# Mutating a nanobody against the toxin RelE

A lysine stands out on the strands of the target, a positive charge among alanine, phenylalanine and histidine side chains, with loops on either side. The target is the addiction module toxin RelE from the Bacteroidota/Chlorobiota group, and the binder is a nanobody. All structures and outcomes here come from a model and remain untested predictions.

Target sequence: MKVHLIRKETIQAYTLKNARSKSSFRLWLTAIRFADWQAPEDIQDTFGAADLLGNGSNRVVFDIGGNNYRMICKYAFGEKQVHLFVCWIGTHAAYDKLCKHNEQYTVNLY

Starting nanobody: QVQLVESGGGLVQVGGSLRLSCVVSGSTLSDYLLGWYRQAPGKRREMVADIFSNSNPDYAGSVKGRFTISRDNAKKTSYLQMNNVKPEDTGVYYCRLLNDDDYWGQGTQVTVSS

Computed backbone of the complex, before any changes:
Amino acid sequence: MKVHLIRKETIQAYTLKNARSKSSFRLWLTAIRFADWQAPEDIQDTFGAADLLGNGSNRVVFDIGGNNYRMICKYAFGEKQVHLFVCWIGTHAAYDKLCKHNEQYTVNLY
Amino acid sequence: QVQLVESGGGLVQVGGSLRLSCVVSGSTLSDYLLGWYRQAPGKRREMVADIFSNSNPDYAGSVKGRFTISRDNAKKTSYLQMNNVKPEDTGVYYCRLLNDDDYWGQGTQVTVSS
Repeated sequence: MKVHLIRKETIQAYTLKNARSKSSFRLWLTAIRFADWQAPEDIQDTFGAADLLGNGSNRVVFDIGGNNYRMICKYAFGEKQVHLFVCWIGTHAAYDKLCKHNEQYTVNLY
Repeated sequence: QVQLVESGGGLVQVGGSLRLSCVVSGSTLSDYLLGWYRQAPGKRREMVADIFSNSNPDYAGSVKGRFTISRDNAKKTSYLQMNNVKPEDTGVYYCRLLNDDDYWGQGTQVTVSS
């Protein structure tokens, strides 16, 4: 199934405020356009470092620009497409702070 | 024209229950992330709960186990059941439909009194 990103505008807004992230997110967006996922495990076929969070959260964490940025998304597998909702974007350090309080499972800034 | 109209807000005693409804006109509920958000005076609007299609719902940590989000696609209605309410649950509650378009209701006031 193709991926329906909700919303690309969220990523664009982040890259405007964080210009060094722009090329890394552009690469991620290119990869997502060619993704074909049938189950959550297929996300890791496209993004080998992606972390499926578990705990029934339906969340995945993407490494953007190696160790520079993290993006938390929520996924829902529909009949025709996979819906991917951007929940949080930040630096690796900010992501570590979220994890100290187990907030990665529930955070939703967007 | 898509419109979201919340109802069911009001005064509730600590430990009590309240059920909020959001009736949607001008669209179906399919393919939208249905959400409930709240805003207390002087604070940012925060997510309370959301649900997509037949997925498991998500809850903010502060309401998990006390609040339940549900939907009735035939009636185009989203519900938030609030149980065991606390003073910190006071605020304006907004329903949301999110997809490529991002729709919000006008909000309904919930006030928790001791």

Numbering runs sequentially along each chain, not by an antibody scheme. Target residues are marked as RelE's; all others are the nanobody's. Each mutant is made from the parent, the best design so far, and compared with it.

## Asp31 to Glu, Ser55 to Met

Asp31 in CDR1 only grazes RelE His83, and Ser55 in CDR2 grazes RelE Asn58 and Ala76. The mutant is predicted to bind more strongly than the starting design, and it becomes the parent.

Glu31 lies against RelE Gly78 and hydrogen-bonds to RelE's Glu79 backbone and His83, while Met55 rests on RelE Asn58 and Ala76. Both longer side chains seem to close gaps, so the credit cannot be divided.

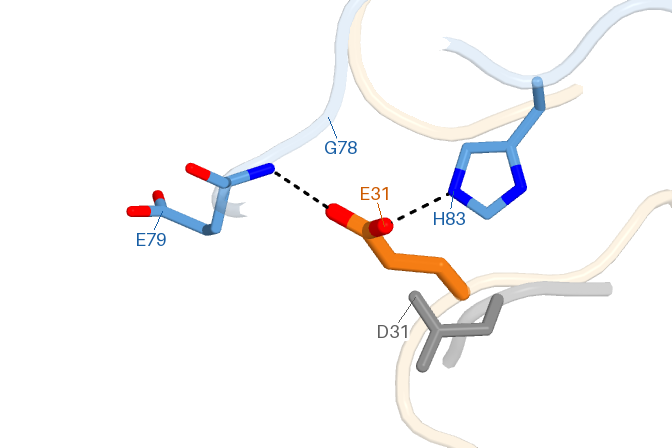
Asp31 to Glu beside RelE Gly78, Glu79 and His83, with the old side chain gray, the new one orange and target residues blue. These views use one predicted model apiece and draw its polar contacts as dashes; only those that persist from model to model count as bonds in the text.

## Glu31 to Pro, Leu33 to Ala

Glu31 holds the contacts just described, and Leu33, also in CDR1, rests on RelE Phe85. The predicted hold on the target is far looser.

The model cannot place this mutant reliably. Proline has no carboxylate for hydrogen bonding, and alanine is probably too short to cover the phenyl ring.

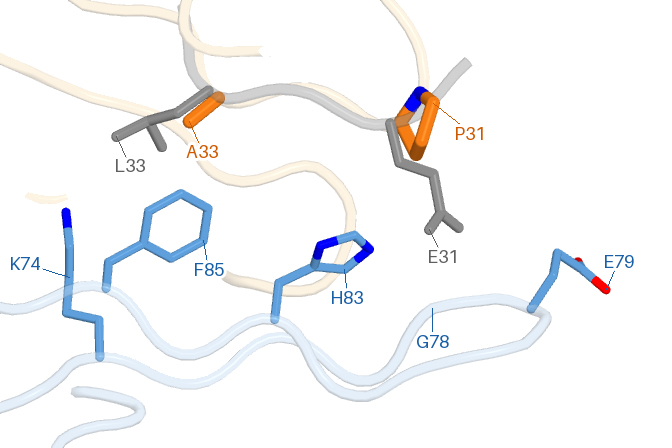
Glu31 to Pro and Leu33 to Ala, overlaid on the parent's pose near RelE Glu79, His83 and Phe85.

## Asp58 to Tyr, Asn99 to Gly

Asp58 in CDR2 forms salt bridges with RelE Arg59 and Lys74, while Asn99 in CDR3 brushes RelE His4, Ile6, Arg7 and His83. These mutations produce much weaker predicted binding.

The nanobody shifts, setting Tyr58 against RelE Gly56, Ser57 and Tyr105. Leu33 gains contact with RelE Lys74 and Met47 with RelE Thr106, but Tyr37 loses its hydrogen bond to the RelE Tyr110 backbone. Gly99 makes only glancing contact. The cost could lie in the lost salt bridges or a floppier CDR3.

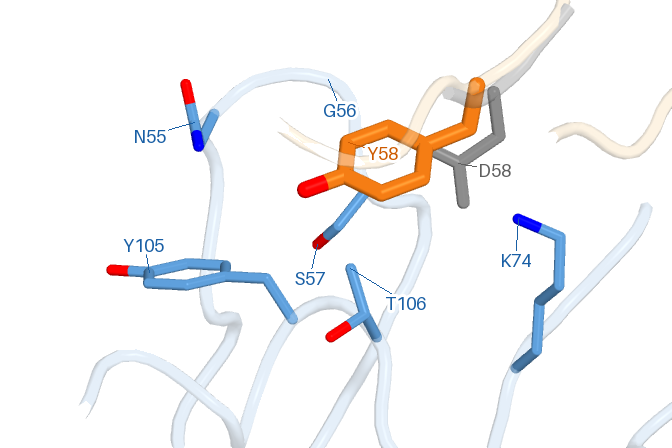
Asp58 to Tyr near RelE Gly56, Ser57, Lys74 and Tyr105, with the parent overlaid on the new pose.

## Arg96 to Phe, Asp102 to Trp

In CDR3, Arg96 hydrogen-bonds to the backbone of RelE Tyr110, and Asp102 pairs with RelE Arg7. The mutant is predicted to bind less strongly than the parent.

Phe96 finds no lasting contact, and Trp102 leans on RelE Arg7 without offering a countercharge. A new hydrogen bond from Asn54 to the RelE Phe77 backbone apparently cannot repay the lost polar interactions.

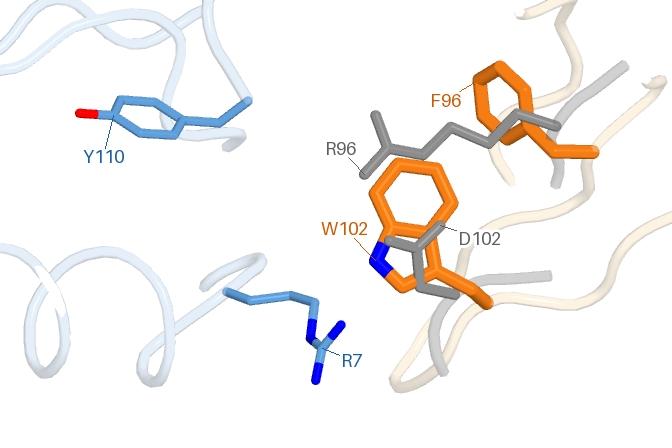
Arg96 to Phe and Asp102 to Trp, with RelE Arg7 and Tyr110.

## Arg96 to Gly, Leu98 to Pro

Arg96 reaches the RelE Tyr110 backbone, and Leu98 in CDR3 sits against RelE Ile6, Arg7 and Phe85. Computationally, this binder compares very unfavorably with the parent.

No dependable complex emerges. Glycine removes the hydrogen-bonding side chain, and proline may bend CDR3 away from the strands.

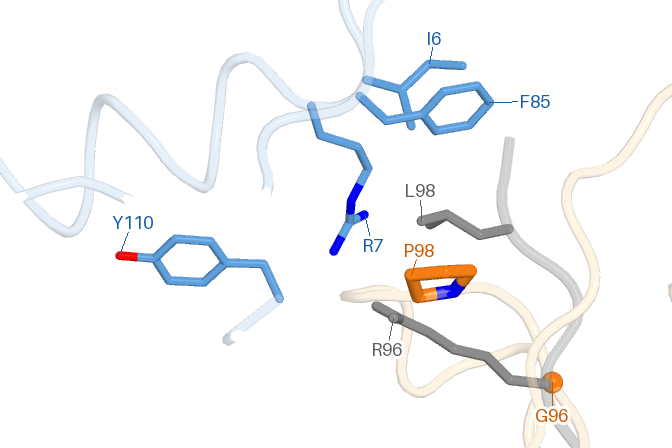
Arg96 to Gly and Leu98 to Pro, overlaid on the parent's pose near RelE Ile6, Arg7, Phe85 and Tyr110.

## Asn99 to Phe, Asp100 to Pro

Asn99 lightly touches the target, and its neighbor Asp100 hydrogen-bonds to RelE His4. The mutant is expected to bind far more weakly.

Its placement is uncertain. Proline cannot keep the histidine bond, and a bulky ring beside it may further distort the loop.

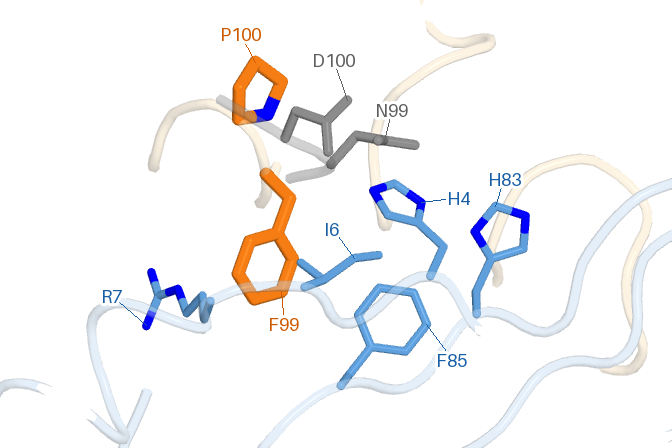
Asn99 to Phe and Asp100 to Pro, with RelE His4, Ile6, Arg7 and His83.

## Met55 to Ser, Asp58 to Tyr, Leu98 to Arg

Met55 rests on RelE Asn58 and Ala76, Asp58 pairs with RelE Arg59 and Lys74, and Leu98 meets RelE Ile6, Arg7 and Phe85. The modelled hold is tighter, and this mutant becomes the parent.

The nanobody shifts, and Tyr58 again lies on RelE Gly56, Ser57 and Tyr105. Arg98 keeps contact with RelE Phe85 and adds a hydrogen bond to RelE's Val86 backbone, while Ser55 only skims the surface. Leu33, Tyr37 and Met47 settle against RelE Lys74, Asn108 and Thr106, respectively. Some contacts go, including Phe52's with RelE Phe85 and Tyr37's with RelE Tyr110.

Tyr58 accompanied a large loss earlier, so its partners evidently matter. Arg98 may anchor the shifted pose, or keeping Asn99 may make the difference.

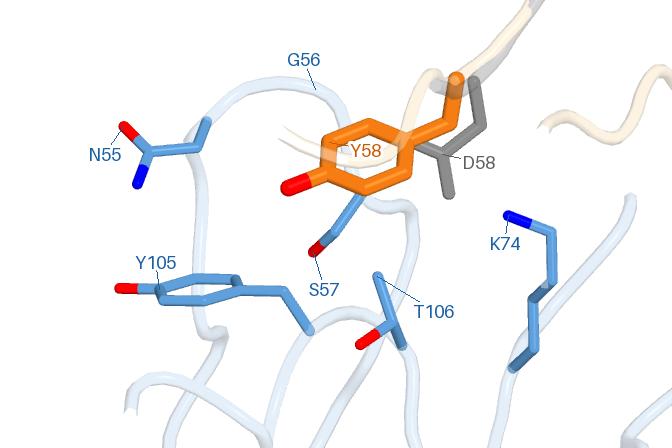
Asp58 to Tyr near RelE Gly56, Ser57, Lys74 and Tyr105, with the previous parent overlaid on the new pose.

## Phe52 to Tyr, Tyr58 to Asn, Asn99 to His

Phe52 in CDR2 covers RelE Ala76, Gly78 and His83. Tyr58 lies on RelE Gly56, Ser57 and Tyr105, and Asn99 is at the fringe. The result is much weaker predicted binding.

Tyr52 gains a hydrogen bond to RelE His83, and His99 meets RelE His4. However, Asn58 hardly reaches the surface the ring covered, and Glu31 loses its bond to the RelE Glu79 backbone. Those losses probably outweigh the gains.

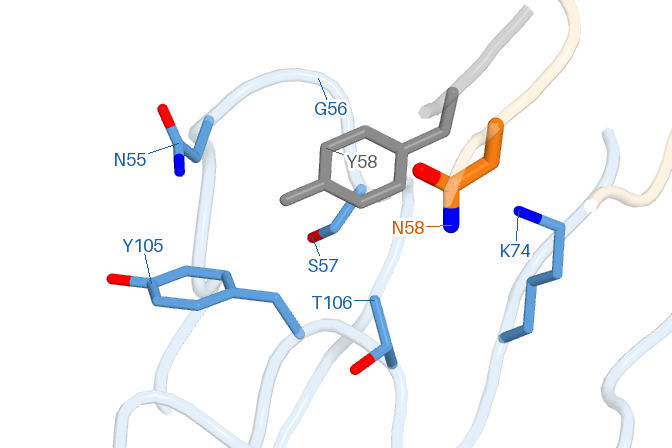
Tyr58 to Asn, with RelE Gly56, Ser57, Lys74 and Tyr105.

## Asp50 to Gly, Arg98 to Asp, Asp100 to Asn

Asp50 in CDR2 forms a salt bridge with RelE Lys74, Arg98 bonds to the RelE Val86 backbone, and Asp100 to RelE His4. The mutant is expected to bind far less strongly.

The model settles on no trustworthy arrangement. The lysine loses its countercharge, and aspartate cannot donate hydrogen bonds as arginine does; either could be costly.

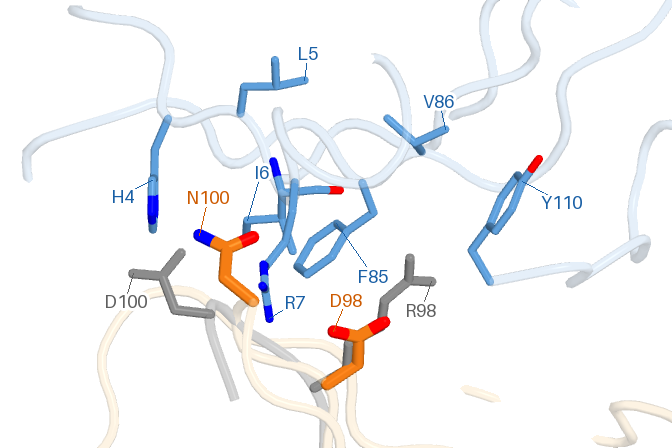
Arg98 to Asp and Asp100 to Asn, overlaid on the parent's pose near RelE His4, Phe85 and Val86.

## Thr28 to Ile, Ser53 to Gly

Neither Thr28 in CDR1 nor Ser53 in CDR2 touches the target consistently. In the computation this binder compares favorably with the parent, and it is carried forward.

The new residues make no lasting contact either. Glu31, though, now presses against RelE His83 and no longer sits close to the like charge of RelE Glu79. An indirect adjustment of the loops is plausible, but no direct contact explains the gain.

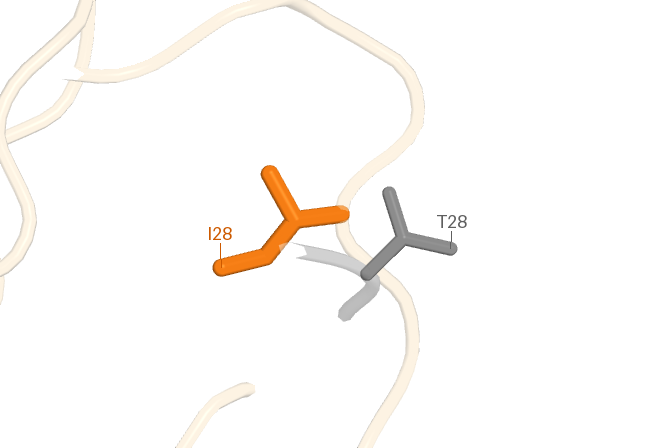
Thr28 to Ile, with the previous parent overlaid on the new pose and no target residue near enough to draw.

## Tyr58 to Asp, Asn99 to Gly

Tyr58 covers RelE Gly56, Ser57 and Tyr105, while Asn99 brushes RelE Ile6 and Phe85. The mutant is predicted to show much weaker binding.

Asp58 regains its salt bridge with RelE Lys74 and touches RelE Ser57, but Glu31 leaves RelE Gly78 and Met47 leaves RelE Thr106. Gly99 has now accompanied large losses with either tyrosine or aspartate at 58, suggesting that Asn99 helps shape CDR3.

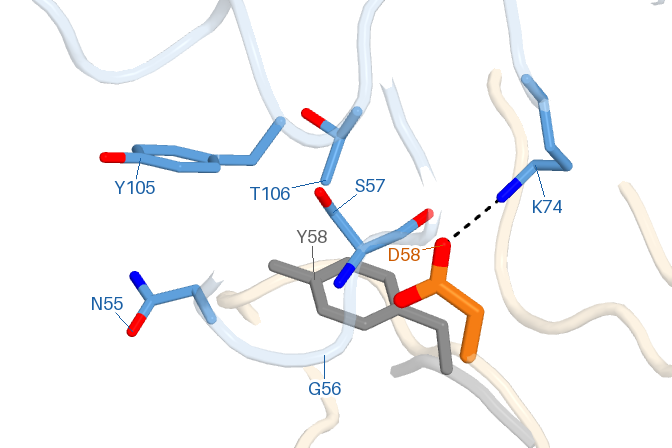
Tyr58 to Asp, with RelE Gly56, Ser57, Lys74 and Tyr105.

## Leu33 to Ile, Tyr58 to Leu

Leu33 touches RelE Lys74 and Phe85, and Tyr58 spans RelE Gly56, Ser57 and Tyr105. The predicted grip is far looser.

No credible binding mode appears, although both replacements are hydrophobic. Shape may matter: isoleucine branches nearer the backbone, and leucine lacks tyrosine's flat face.

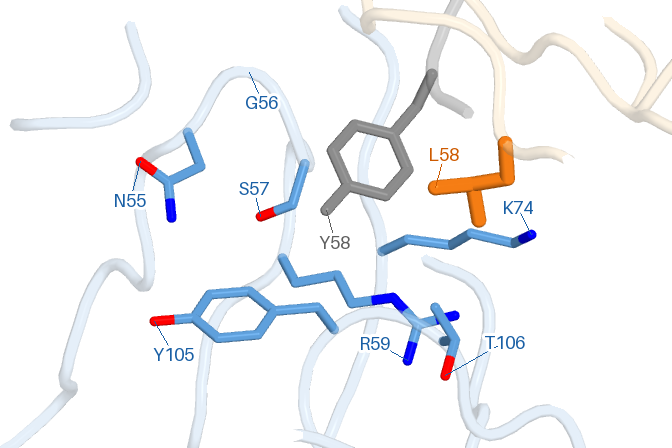
Tyr58 to Leu, with RelE Gly56, Ser57, Arg59 and Tyr105.

## Asp50 to Gln, Phe52 to Leu

Asp50 pairs with RelE Lys74, and Phe52 lies over RelE Ala76, Gly78 and His83. These mutations yield much weaker modelled binding.

The complex is poorly defined. Glutamine cannot form the salt bridge, and leucine probably covers the shallow patch less fully than a ring.

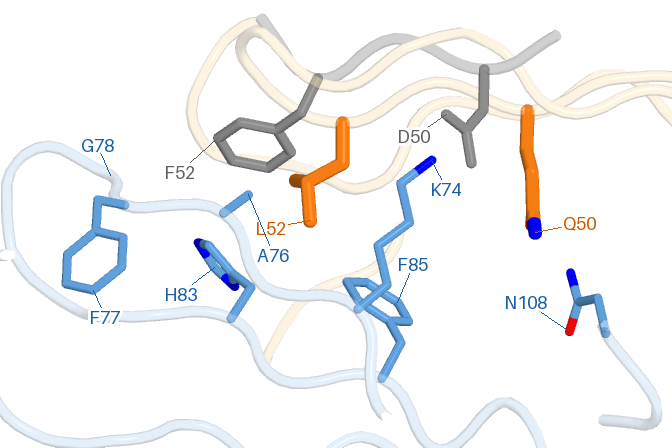
Asp50 to Gln and Phe52 to Leu, with RelE Lys74, Ala76, Gly78 and His83.

## Arg96 to Val, Arg98 to Leu

These arginines hydrogen-bond to the backbone at RelE Tyr110 and Val86, respectively. The mutant is predicted to bind far less strongly.

It cannot be positioned with confidence. Neither new side chain can hydrogen-bond. Leu98 served in earlier parents, so suspicion falls on Val96 or on the shifted pose needing Arg98.

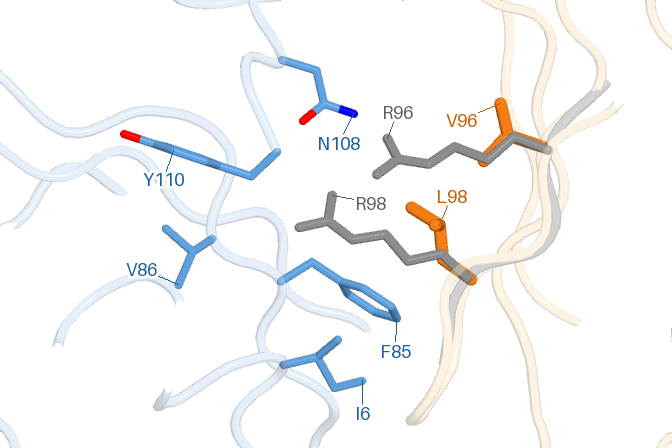
Arg96 to Val and Arg98 to Leu, with RelE Phe85, Val86 and Tyr110.

## Tyr58 to Gln, Arg96 to Trp, Asp100 to Ser

Tyr58 rests on RelE Gly56, Ser57 and Tyr105, and Arg96 bonds to RelE Tyr110. Asp100 bonds to RelE His4 and also makes a backbone hydrogen bond with RelE Arg7. Computationally, this binder falls far behind the parent.

The model offers no firm placement. Widely separated contacts change together, so no single mutation can be blamed.

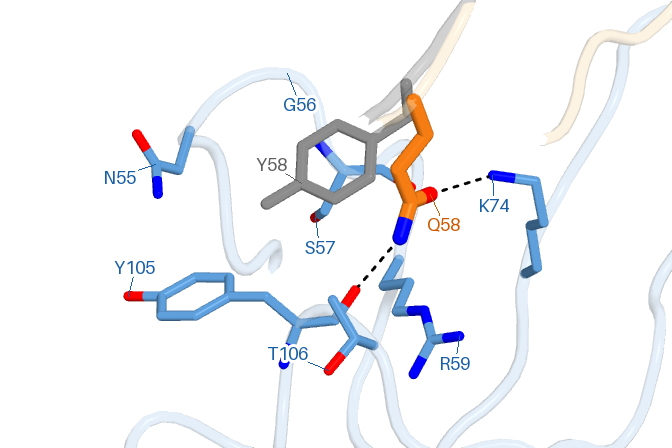
Tyr58 to Gln, with RelE Gly56, Ser57, Arg59 and Tyr105.

## Glu31 to His, Tyr58 to Lys

Glu31 engages RelE Gly78, Glu79 and His83, while Tyr58 lies on RelE Gly56, Ser57 and Tyr105. The predicted binding is far weaker.

The orientation is unresolved. Histidine may not reproduce glutamate's hydrogen bonds, and lysine would bring positive charge toward RelE Arg59 and Lys74.

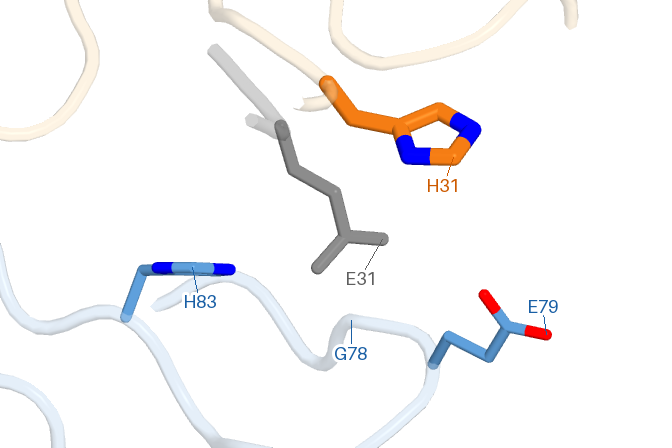
Glu31 to His, overlaid on the parent's pose near RelE Gly78, Glu79 and His83.

## Leu33 to Ser, Phe52 to Gly, Tyr58 to Leu

Leu33 and Phe52 cover the RelE strands around Phe85 and Ala76, and Tyr58 reaches RelE Tyr105. The computed hold is much looser.

No reliable complex forms in the model. Every replacement is smaller, probably stripping away too much nonpolar contact.

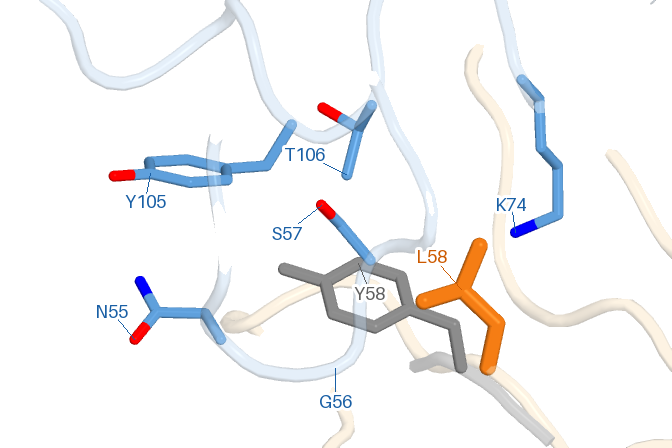
Tyr58 to Leu, overlaid on the parent's pose near RelE Gly56, Ser57 and Tyr105.

## Leu33 to Val, Phe52 to His, Asn99 to Phe

Leu33 meets RelE Lys74 and Phe85, Phe52 covers RelE Ala76, Gly78 and His83, and Asn99 skims RelE Ile6 and Phe85. The mutations produce far weaker predicted binding.

The fit remains uncertain. Valine has less reach, histidine is more polar than phenylalanine, and Phe99 may crowd CDR3.

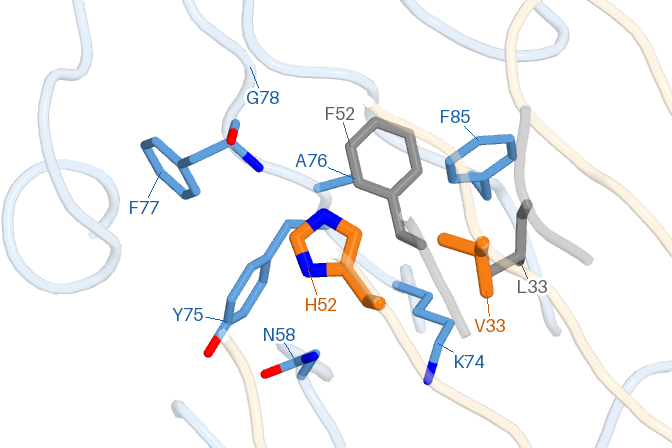
Leu33 to Val and Phe52 to His, with RelE Lys74, Ala76, Gly78 and Phe85.

## Phe52 to Tyr, Tyr58 to His, Asp100 to Pro

Phe52 lies by RelE Ala76 and His83, Tyr58 by RelE Ser57 and Tyr105, and Asp100 bonds to RelE His4 and Arg7. The mutant is expected to bind much less strongly.

The model finds no convincing position. Both aromatic sites keep a ring, but proline would remove hydrogen bonding and constrain CDR3, making it a plausible contributor.

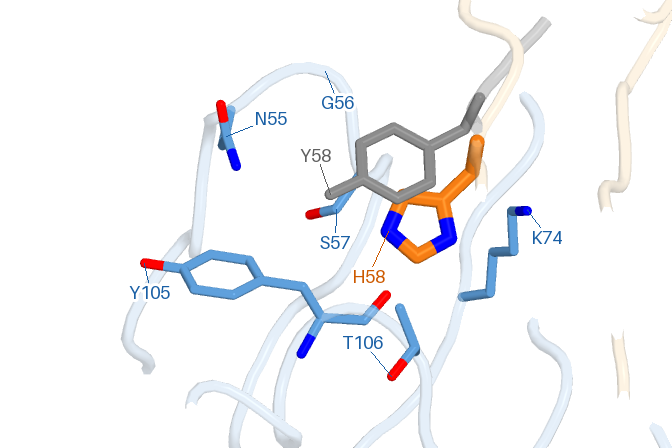
Tyr58 to His, with RelE Gly56, Ser57, Lys74 and Tyr105.

## What RelE wants from a binder

The best design is the Thr28 to Ile, Ser53 to Gly mutant, which also inherits Glu31, Tyr58 and Arg98. It is predicted to bind far better than the start, with a confidently modelled interface.

Final nanobody: QVQLVESGGGLVQVGGSLRLSCVVSGSILSEYLLGWYRQAPGKRREMVADIFGNSNPYYAGSVKGRFTISRDNAKKTSYLQMNNVKPEDTGVYYCRLRNDDDYWGQGTQVTVSS

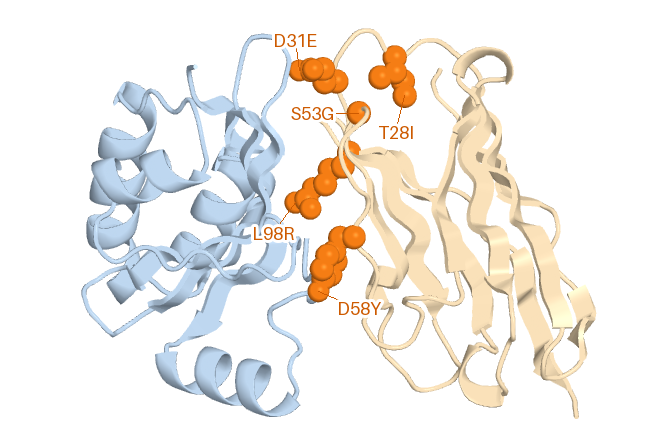
The final complex, with RelE pale blue, the nanobody pale orange and side chains that differ from the start as orange spheres.

At the center, the predictions favor an acid at 50 facing RelE Lys74, leucine at 33 against RelE Lys74 and Phe85, and phenylalanine at 52 over RelE Ala76, Gly78 and His83. To one side, glutamate at 31 reaches RelE His83 and the Glu79 backbone. To the other, tyrosine at 58 covers RelE Gly56, Ser57 and Tyr105, though it appears in an improved design only alongside Arg98 and Asn99. Framework residues Tyr37 and Met47 add contact with RelE Asn108 and Thr106.

In CDR3, the predictions favor polar side chains: arginines at 96 and 98 for the backbone at RelE Tyr110 and Val86, aspartate at 100 for RelE His4, and asparagine kept at 99.

Because the mutations come in groups, these preferences are inferences. The predictions disfavor shrinking 33 or 52, neutralizing Asp50, replacing Arg96, and putting proline or glycine into the contacting stretch of CDR3.